Biochemist: The target is the phage head closure protein from Liquorilactobacillus.

Target sequence: MATKYTPSQMAKTADFGSVKSVQNKFSKAYIPTFVKQFTLHYAPVKRTLTQTIMLAETTLADSKIIAVRHNPKLEESMKVQIGKDTYSIEDISIDETNEYITYDFVTISKVKKGGA

Starting binder sequence: NKVEELKELIINLFSYLIDIYIDLIMNIIKIFKKYKDSSIKELMKELKKLMKQFMDEIKEFVKEIAESLEELEEAKKEESQ

Modelled complex:
């Protein structure tokens, strides 16, 4: 049975958690802060050209898909942080084509920064 | 920097290997729980299937780590030139 992703493809990590209002020590203001719950290794999943064209006219045009090994703690309400960027989860699709090595495909889109 | 990127890759490969090993242990426990009332033959069949899939993954890890170490050695030579 073939593995879908090589170890090198899965080497990067993504943090999963939530955004909470946390008081800044200096300003005393509450600011949105990413609070990590766990970290998973992930691989980027490429879309076909046809998939990319079909999404270009939707709100998911700038979204991407990552593959992680199946984790039952994943919920669509979570946020994902990769590097400095925070993403919202749009969809979680379980790939059970292998009996014991299963992946979750997580569609993520970047959280809009301030402004329009 | 190529050398630093390769070092980070190798660290992340070992980190992922540990996660895969934990997954193996959890799947072994799952098999014993699911098949506790089954015949020993059926239990061993599932354990063999799991071990084959795990060994196939380990072969890929050995290949990738060896390749990454060779790339790191070459990158170090280029830095010293």
């Amino acid at each position: 049975m073939a593995t879908k992703y090589t170890p090198s493809q899965m080497a990067k990590t993504a943090d999963f958690g939530s955004v909470k209002s946390v008081q800044n020590k200096f300003s005393k203001a509450y600011i949105p802060t990413f609070v990590k719950q766990f970290t998973l290794h992930y691989a980027p999943v490429k879309r076909t050209l046809t998939q990319t064209i079909m999404l270009a006219e939707t709100t998911l045009a700038d979204s991407k898909i990552i593959a992680v090994r199946h984790n039952p703690k994943l919920e669509e309400s979570m946020k994902v942080q990769i590097g400095k960027d925070t993403y919202s989860i749009e969809d979680i699709s379980i790939d059970e084509t292998n009996e014991y090595i299963t992946y979750d495909f997580v569609t993520i889109s970047k959280v809009k920064k301030g402004g329009a | 920097n190529k050398v630093e990127e390769l070092k980070e890759l190798i660290i992340n490969l070992f980190s992922y290997l540990i996660d895969i090993y934990i997954d193996l242990i959890m799947n072994i426990i799952k098999i014993f729980k699911k098949y506790k009332d089954s015949s020993i033959k059926e239990l061993m069949k599932e354990l063999k299937k799991l071990m084959k899939q795990f060994m196939d993954e380990i072969k890929e890890f050995v290949k990738e780590i060896a390749e990454s170490l060779e790339e790191l050695e070459e990158a170090k030579k280029e830095e010293s030139q």

Structural biologist: All the structures and binding effects here are model predictions, not experimental findings.

Biochemist: Would the binder changes L13A and K49H, made together, be worth keeping?

Structural biologist: No, predicted binding declines, so the starting design remains the running best. L13, on helix 1, packs against target P7, while K49, on helix 2, forms a salt bridge with target E99 and rests on target Y100. The mutant cannot be placed reliably on the target, so its contacts are unknown, and neither change can be blamed alone.

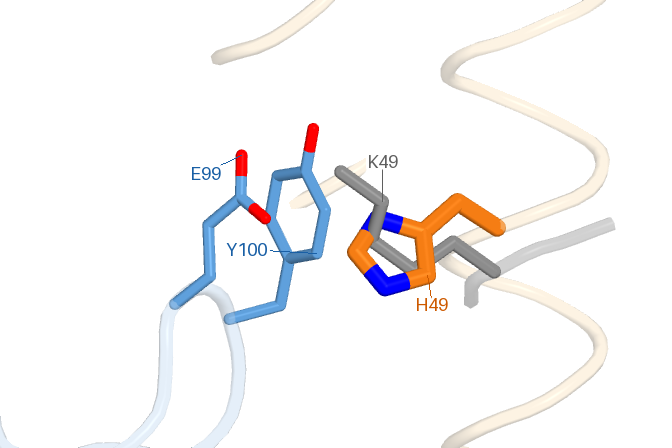
Binder change K49H beside target E99 and Y100, with the old side chain gray, the new one orange and target residues blue. Only one of the repeated predictions is pictured each time, with dashes for its possible hydrogen bonds; the text counts only contacts that most of the models share.

Biochemist: Does E64D, on helix 2, bring stronger binding than the running best?

Structural biologist: Yes, far stronger binding is predicted, and this becomes the running best. The glutamate touches target P7 and hydrogen-bonds to target S8. Aspartate gives up the proline contact but nestles against S8 and also hydrogen-bonds to its backbone. The shorter side chain probably holds the same charge at a better distance from this target helix. Binder Q53 also gains contact with target I101.

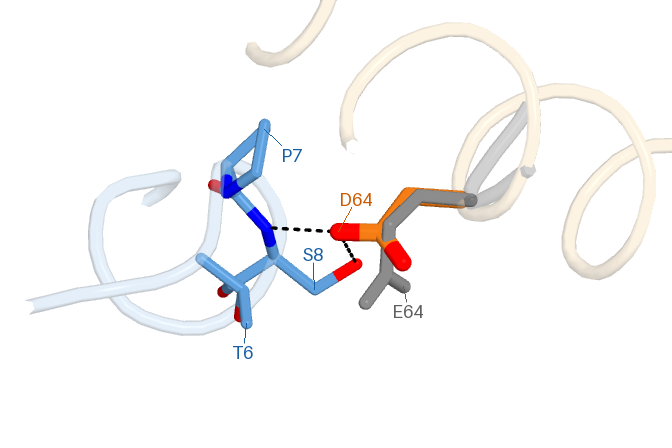
Binder change E64D beside target T6, P7 and S8.

Biochemist: Any binding penalty from D19E, on helix 1?

Structural biologist: None is predicted, and no bonus either, so D19 stays. The aspartate only grazes target H41 and R69, whereas the longer glutamate reaches target L40 and H41 and hydrogen-bonds to the H41 backbone. Binder Y16 adds a backbone hydrogen bond with that histidine, while binder D64 loses its packing against target S8. The gains and the loss may offset each other.

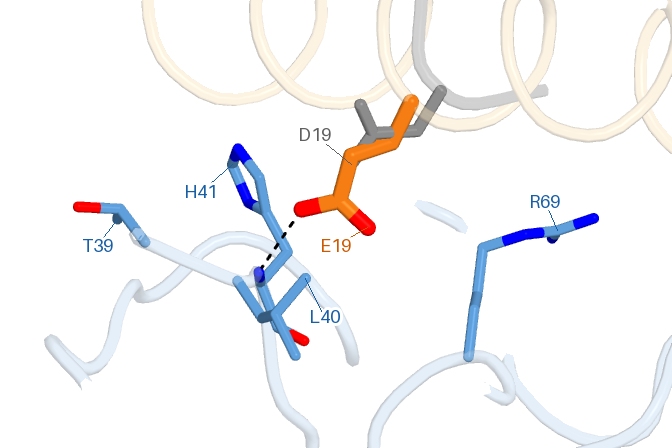
Binder change D19E beside target L40, H41 and R69.

Biochemist: If F61M were adopted on helix 2, would it be worth keeping?

Structural biologist: No, modelled binding declines. Phenylalanine just brushes target P7, and methionine makes fuller contact, though binder D64 stops packing against target S8. The same loss is tolerated with D19E, so the contacts don't settle it. Perhaps the rigid ring supports the binder's helices better than a flexible chain.

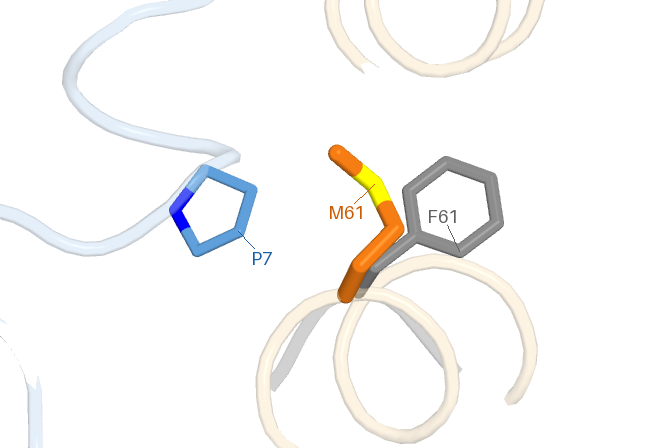
Binder change F61M beside target P7.

Biochemist: Do N12Y on helix 1 and E60I on helix 2 together strengthen binding?

Structural biologist: No, predicted binding weakens greatly. N12 touches target A11 and hydrogen-bonds to its backbone. Tyrosine spreads over target P7, M10, A11 and H41, bonding to the P7 and M10 backbones. Binder position 60 moves from target P7 to T3 and T6, and binder Q53 and D64 gain contacts with target N98 and P7, respectively.

However, binder S15 loses its hydrogen bond to target H41, and binder Y16 comes away from target M10 and H41. The bulky new ring may displace its neighbours, although the two changes aren't separated here.

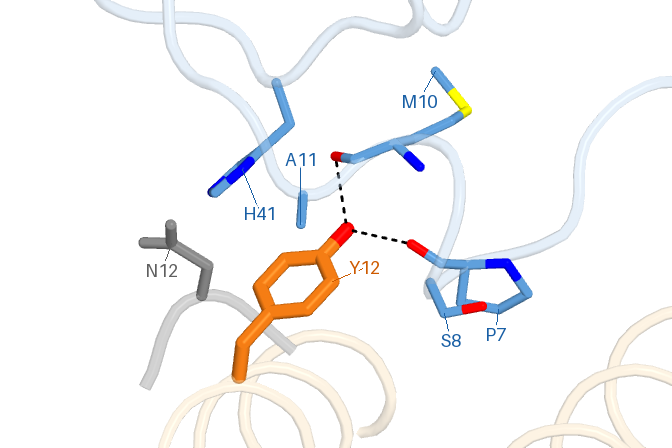
Binder change N12Y beside target P7, M10, A11 and H41.

Biochemist: Any binding penalty from I20G, on helix 1?

Structural biologist: Yes, a penalty is predicted. Both residues only skim target R69, so the contacts don't explain it. Glycine removes a hydrophobic side chain and loosens the backbone, which could destabilize the helix.

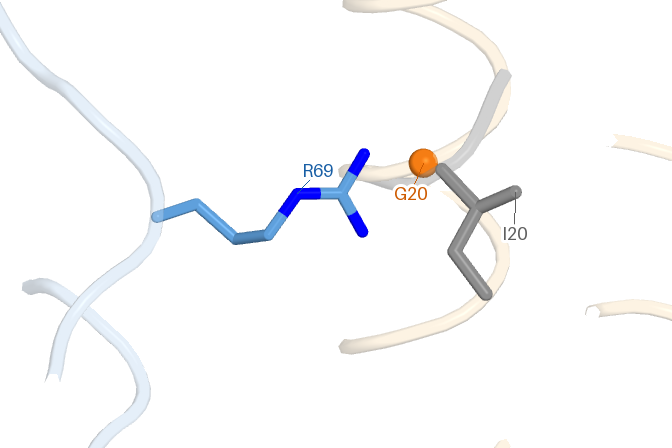
Binder change I20G beside target R69.

Biochemist: Would D23Y, further along that helix, be worth keeping?

Structural biologist: No, computed binding declines sharply. Aspartate forms a salt bridge with target R69. Tyrosine instead hydrogen-bonds to the backbone of target Y100 and leans on target I101. Binder I20 gains contact with target R69 and binder Q53 bonds to the target's I101 backbone, while binder D64 loses packing against target S8. The new contacts apparently cannot replace a negative charge beside the arginine.

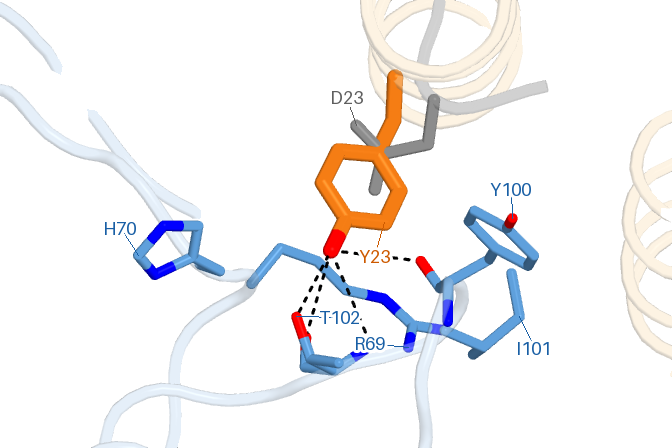
Binder change D23Y beside target R69, Y100 and I101.

Biochemist: Does L13V bind more strongly than the running best?

Structural biologist: No, binding is predicted to be far weaker. Valine still meets target P7, as leucine does, but binder E60 loses contact with that proline while binder D64 gains it. Valine is shorter, branches next to the backbone and is less comfortable in helices, so it may alter how the proline is seated.

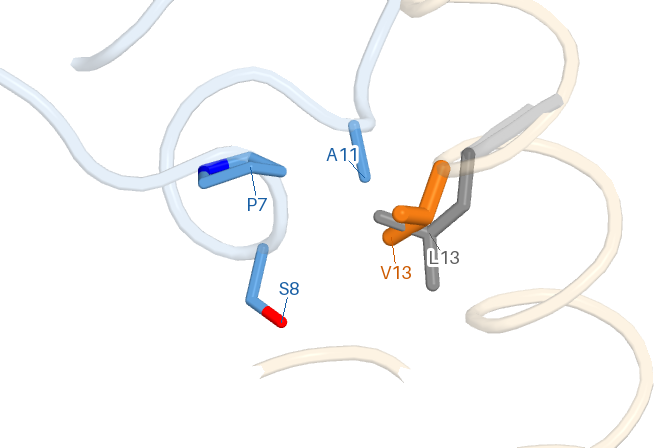
Binder change L13V beside target P7, S8 and A11.

Biochemist: Any binding penalty from F61G?

Structural biologist: Yes, the model gives a penalty. Old and new residues alike have only marginal contact with target P7, but other parts of helix 2 are affected. Binder Q53 loses its packing against target Y100 and I101, and binder E57 leaves I101 as binder F54 meets it. As with methionine, this suggests the phenylalanine helps position the helix.

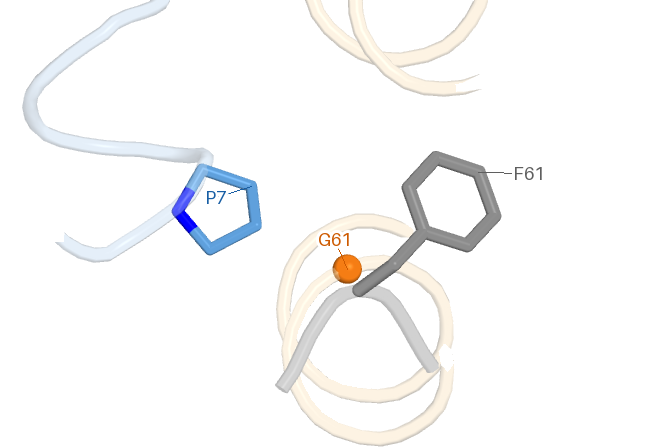
Binder change F61G beside target P7.

Biochemist: If L13Q were adopted, would it be worth keeping?

Structural biologist: No, predicted binding declines. Glutamine retains contact with target P7 and adds a hydrogen bond to target S8, while binder D64 again replaces E60 against the proline. Leucine's nonpolar shape probably suits the proline ring better, even without that bond.

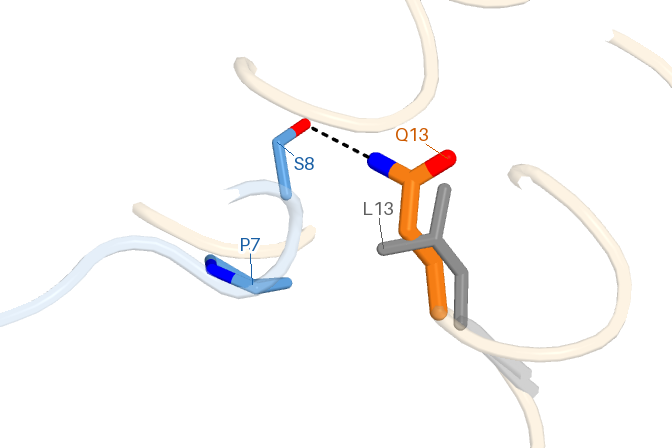
Binder change L13Q beside target P7 and S8.

Biochemist: Do N12G and E60Q together bring stronger binding?

Structural biologist: Yes, stronger binding is predicted, and both join E64D in the running best. Glycine gives up asparagine's packing and hydrogen bond with target A11, and only grazes target A11 and H41. Glutamine keeps glutamate's contact with target P7 and extends it to T6. Binder Y16 gains a backbone hydrogen bond with target H41.

Less bulk at binder position 12 may let helix 1 settle closer, or a neutral amide may suit position 60. Neither change is isolated, so the credit belongs to the pair.

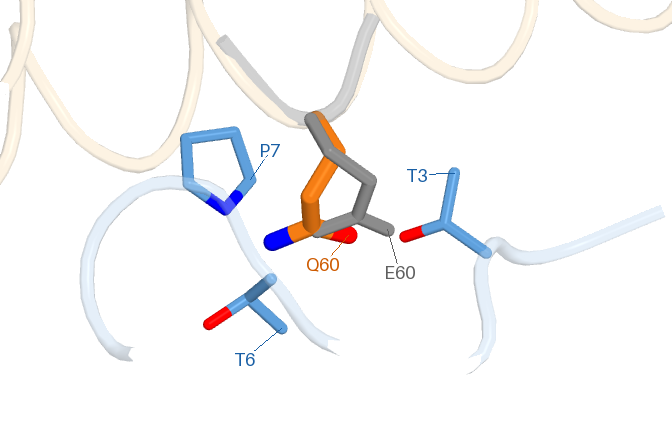
Binder change E60Q beside target T3, T6 and P7.

Biochemist: Any binding penalty from L50N, on helix 2?

Structural biologist: None in the prediction, and no bonus, so L50 stays. Both side chains lie against target Y100, suggesting that this spot beside the ring tolerates a polar residue of similar size.

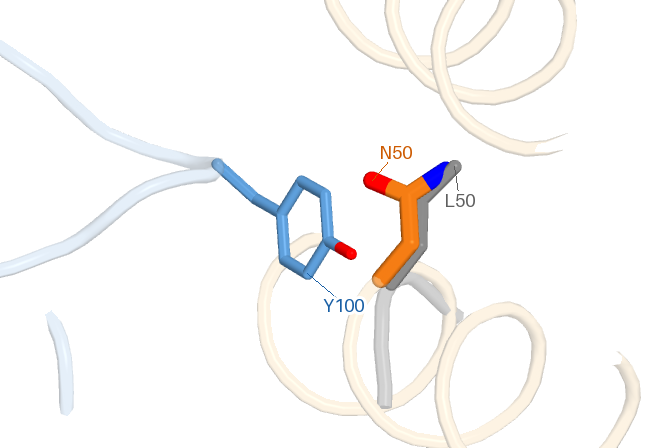
Binder change L50N beside target Y100.

Biochemist: Would N1G be worth keeping for binding purposes?

Structural biologist: Not especially; computed binding barely changes, and it isn't carried forward. Neither residue makes lasting contact with the target from this loop position at the binder's start.

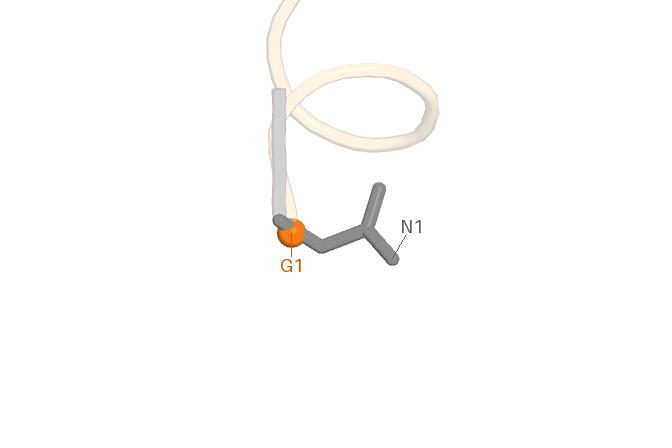
Binder change N1G, with no target residue near enough to draw.

Biochemist: Do K30N on helix 1 and A66E on helix 2 strengthen binding?

Structural biologist: No; predicted binding roughly matches the running best, which stays as it is. The pair makes the binder more negative, but neither position engages the target steadily before or after, which probably explains the indifference.

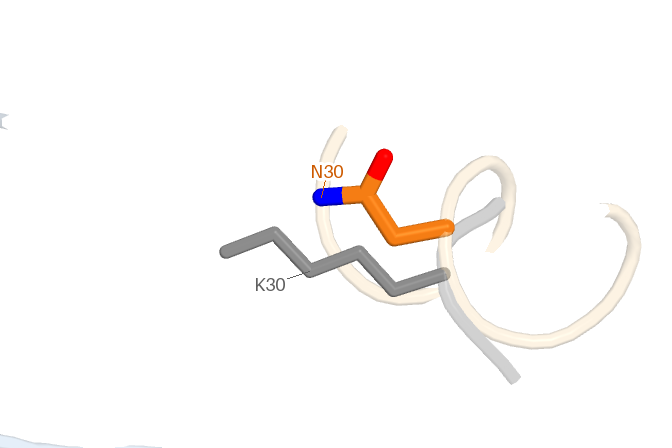
Binder change K30N, with no target residue near enough to draw.

Biochemist: Any binding penalty from combining L9I and L13V on helix 1?

Structural biologist: Yes, a predicted penalty. L9 brushes target S8 and A11, while isoleucine brushes only A11. Valine keeps leucine's contact with target P7, but binder Y16 loses its backbone hydrogen bond with target H41. L13V is the likelier cause, since it does harm alone in an earlier design; the role of L9I is unresolved.

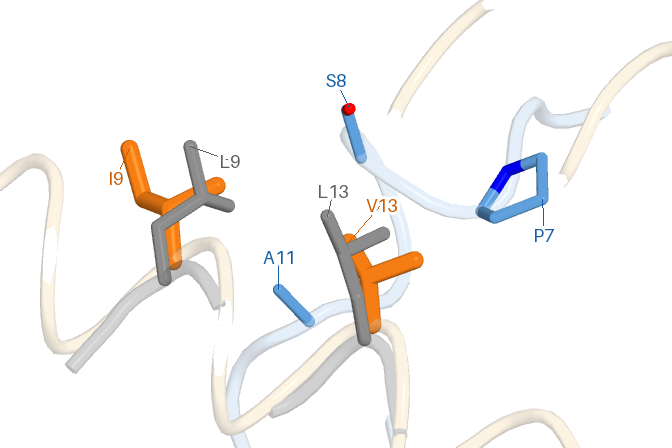
Binder changes L13V and L9I beside target P7, S8 and A11.

Biochemist: If S38K were adopted in the binder's loop, would it be worth keeping?

Structural biologist: Not especially; modelled binding is about the same, so S38 stays. Neither serine nor lysine holds a contact with the target. Binder Q53 loses a hydrogen bond to the backbone of target Y100, at no evident cost.

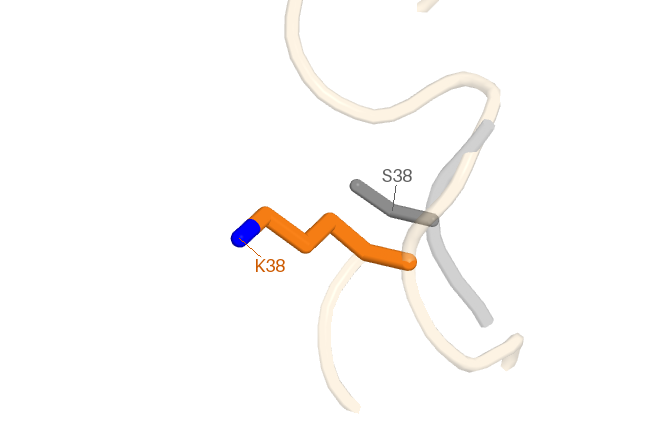
Binder change S38K, with no target residue near enough to draw.

Biochemist: Which design is best overall?

Structural biologist: The one carrying N12G, E60Q and E64D. Its predicted binding is far better than the starting design's, and its interface is modelled with confidence.

Final binder sequence: NKVEELKELIIGLFSYLIDIYIDLIMNIIKIFKKYKDSSIKELMKELKKLMKQFMDEIKQFVKDIAESLEELEEAKKEESQ

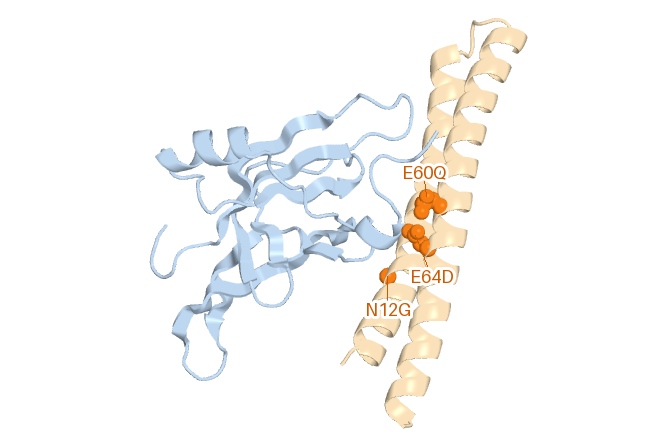
The final complex, with the target pale blue, the binder pale orange and side chains that differ from the start as orange spheres.

Biochemist: What does this target want from a binder?

Structural biologist: Around target P7 and S8, the predictions favor leucine at binder position 13, phenylalanine at 61 and a short, hydrogen-bonding aspartate at 64, plus glycine at 12 paired with glutamine at 60. At target R69, they favor an acidic partner at binder position 23.

Other modelled contacts come from positions never varied. Binder S15 hydrogen-bonds to target H41, the aromatic binder Y16 spans target P7, M10, H41 and R69, and binder E57 forms a salt bridge with that arginine. Binder N27, I31, E46 and Q53 surround target Y100. Binder K49 and L50 join them there, and position 50 also accepts asparagine.

The predictions disfavor valine or glutamine at binder position 13, methionine or glycine at 61, glycine at 20, tyrosine at 23, and the pairs L13A with K49H and N12Y with E60I. The changes tried away from the interface offer little. Overall, they favor preserving the nonpolar fit around the target's proline and the charge pairing at its arginine over simply adding contacts.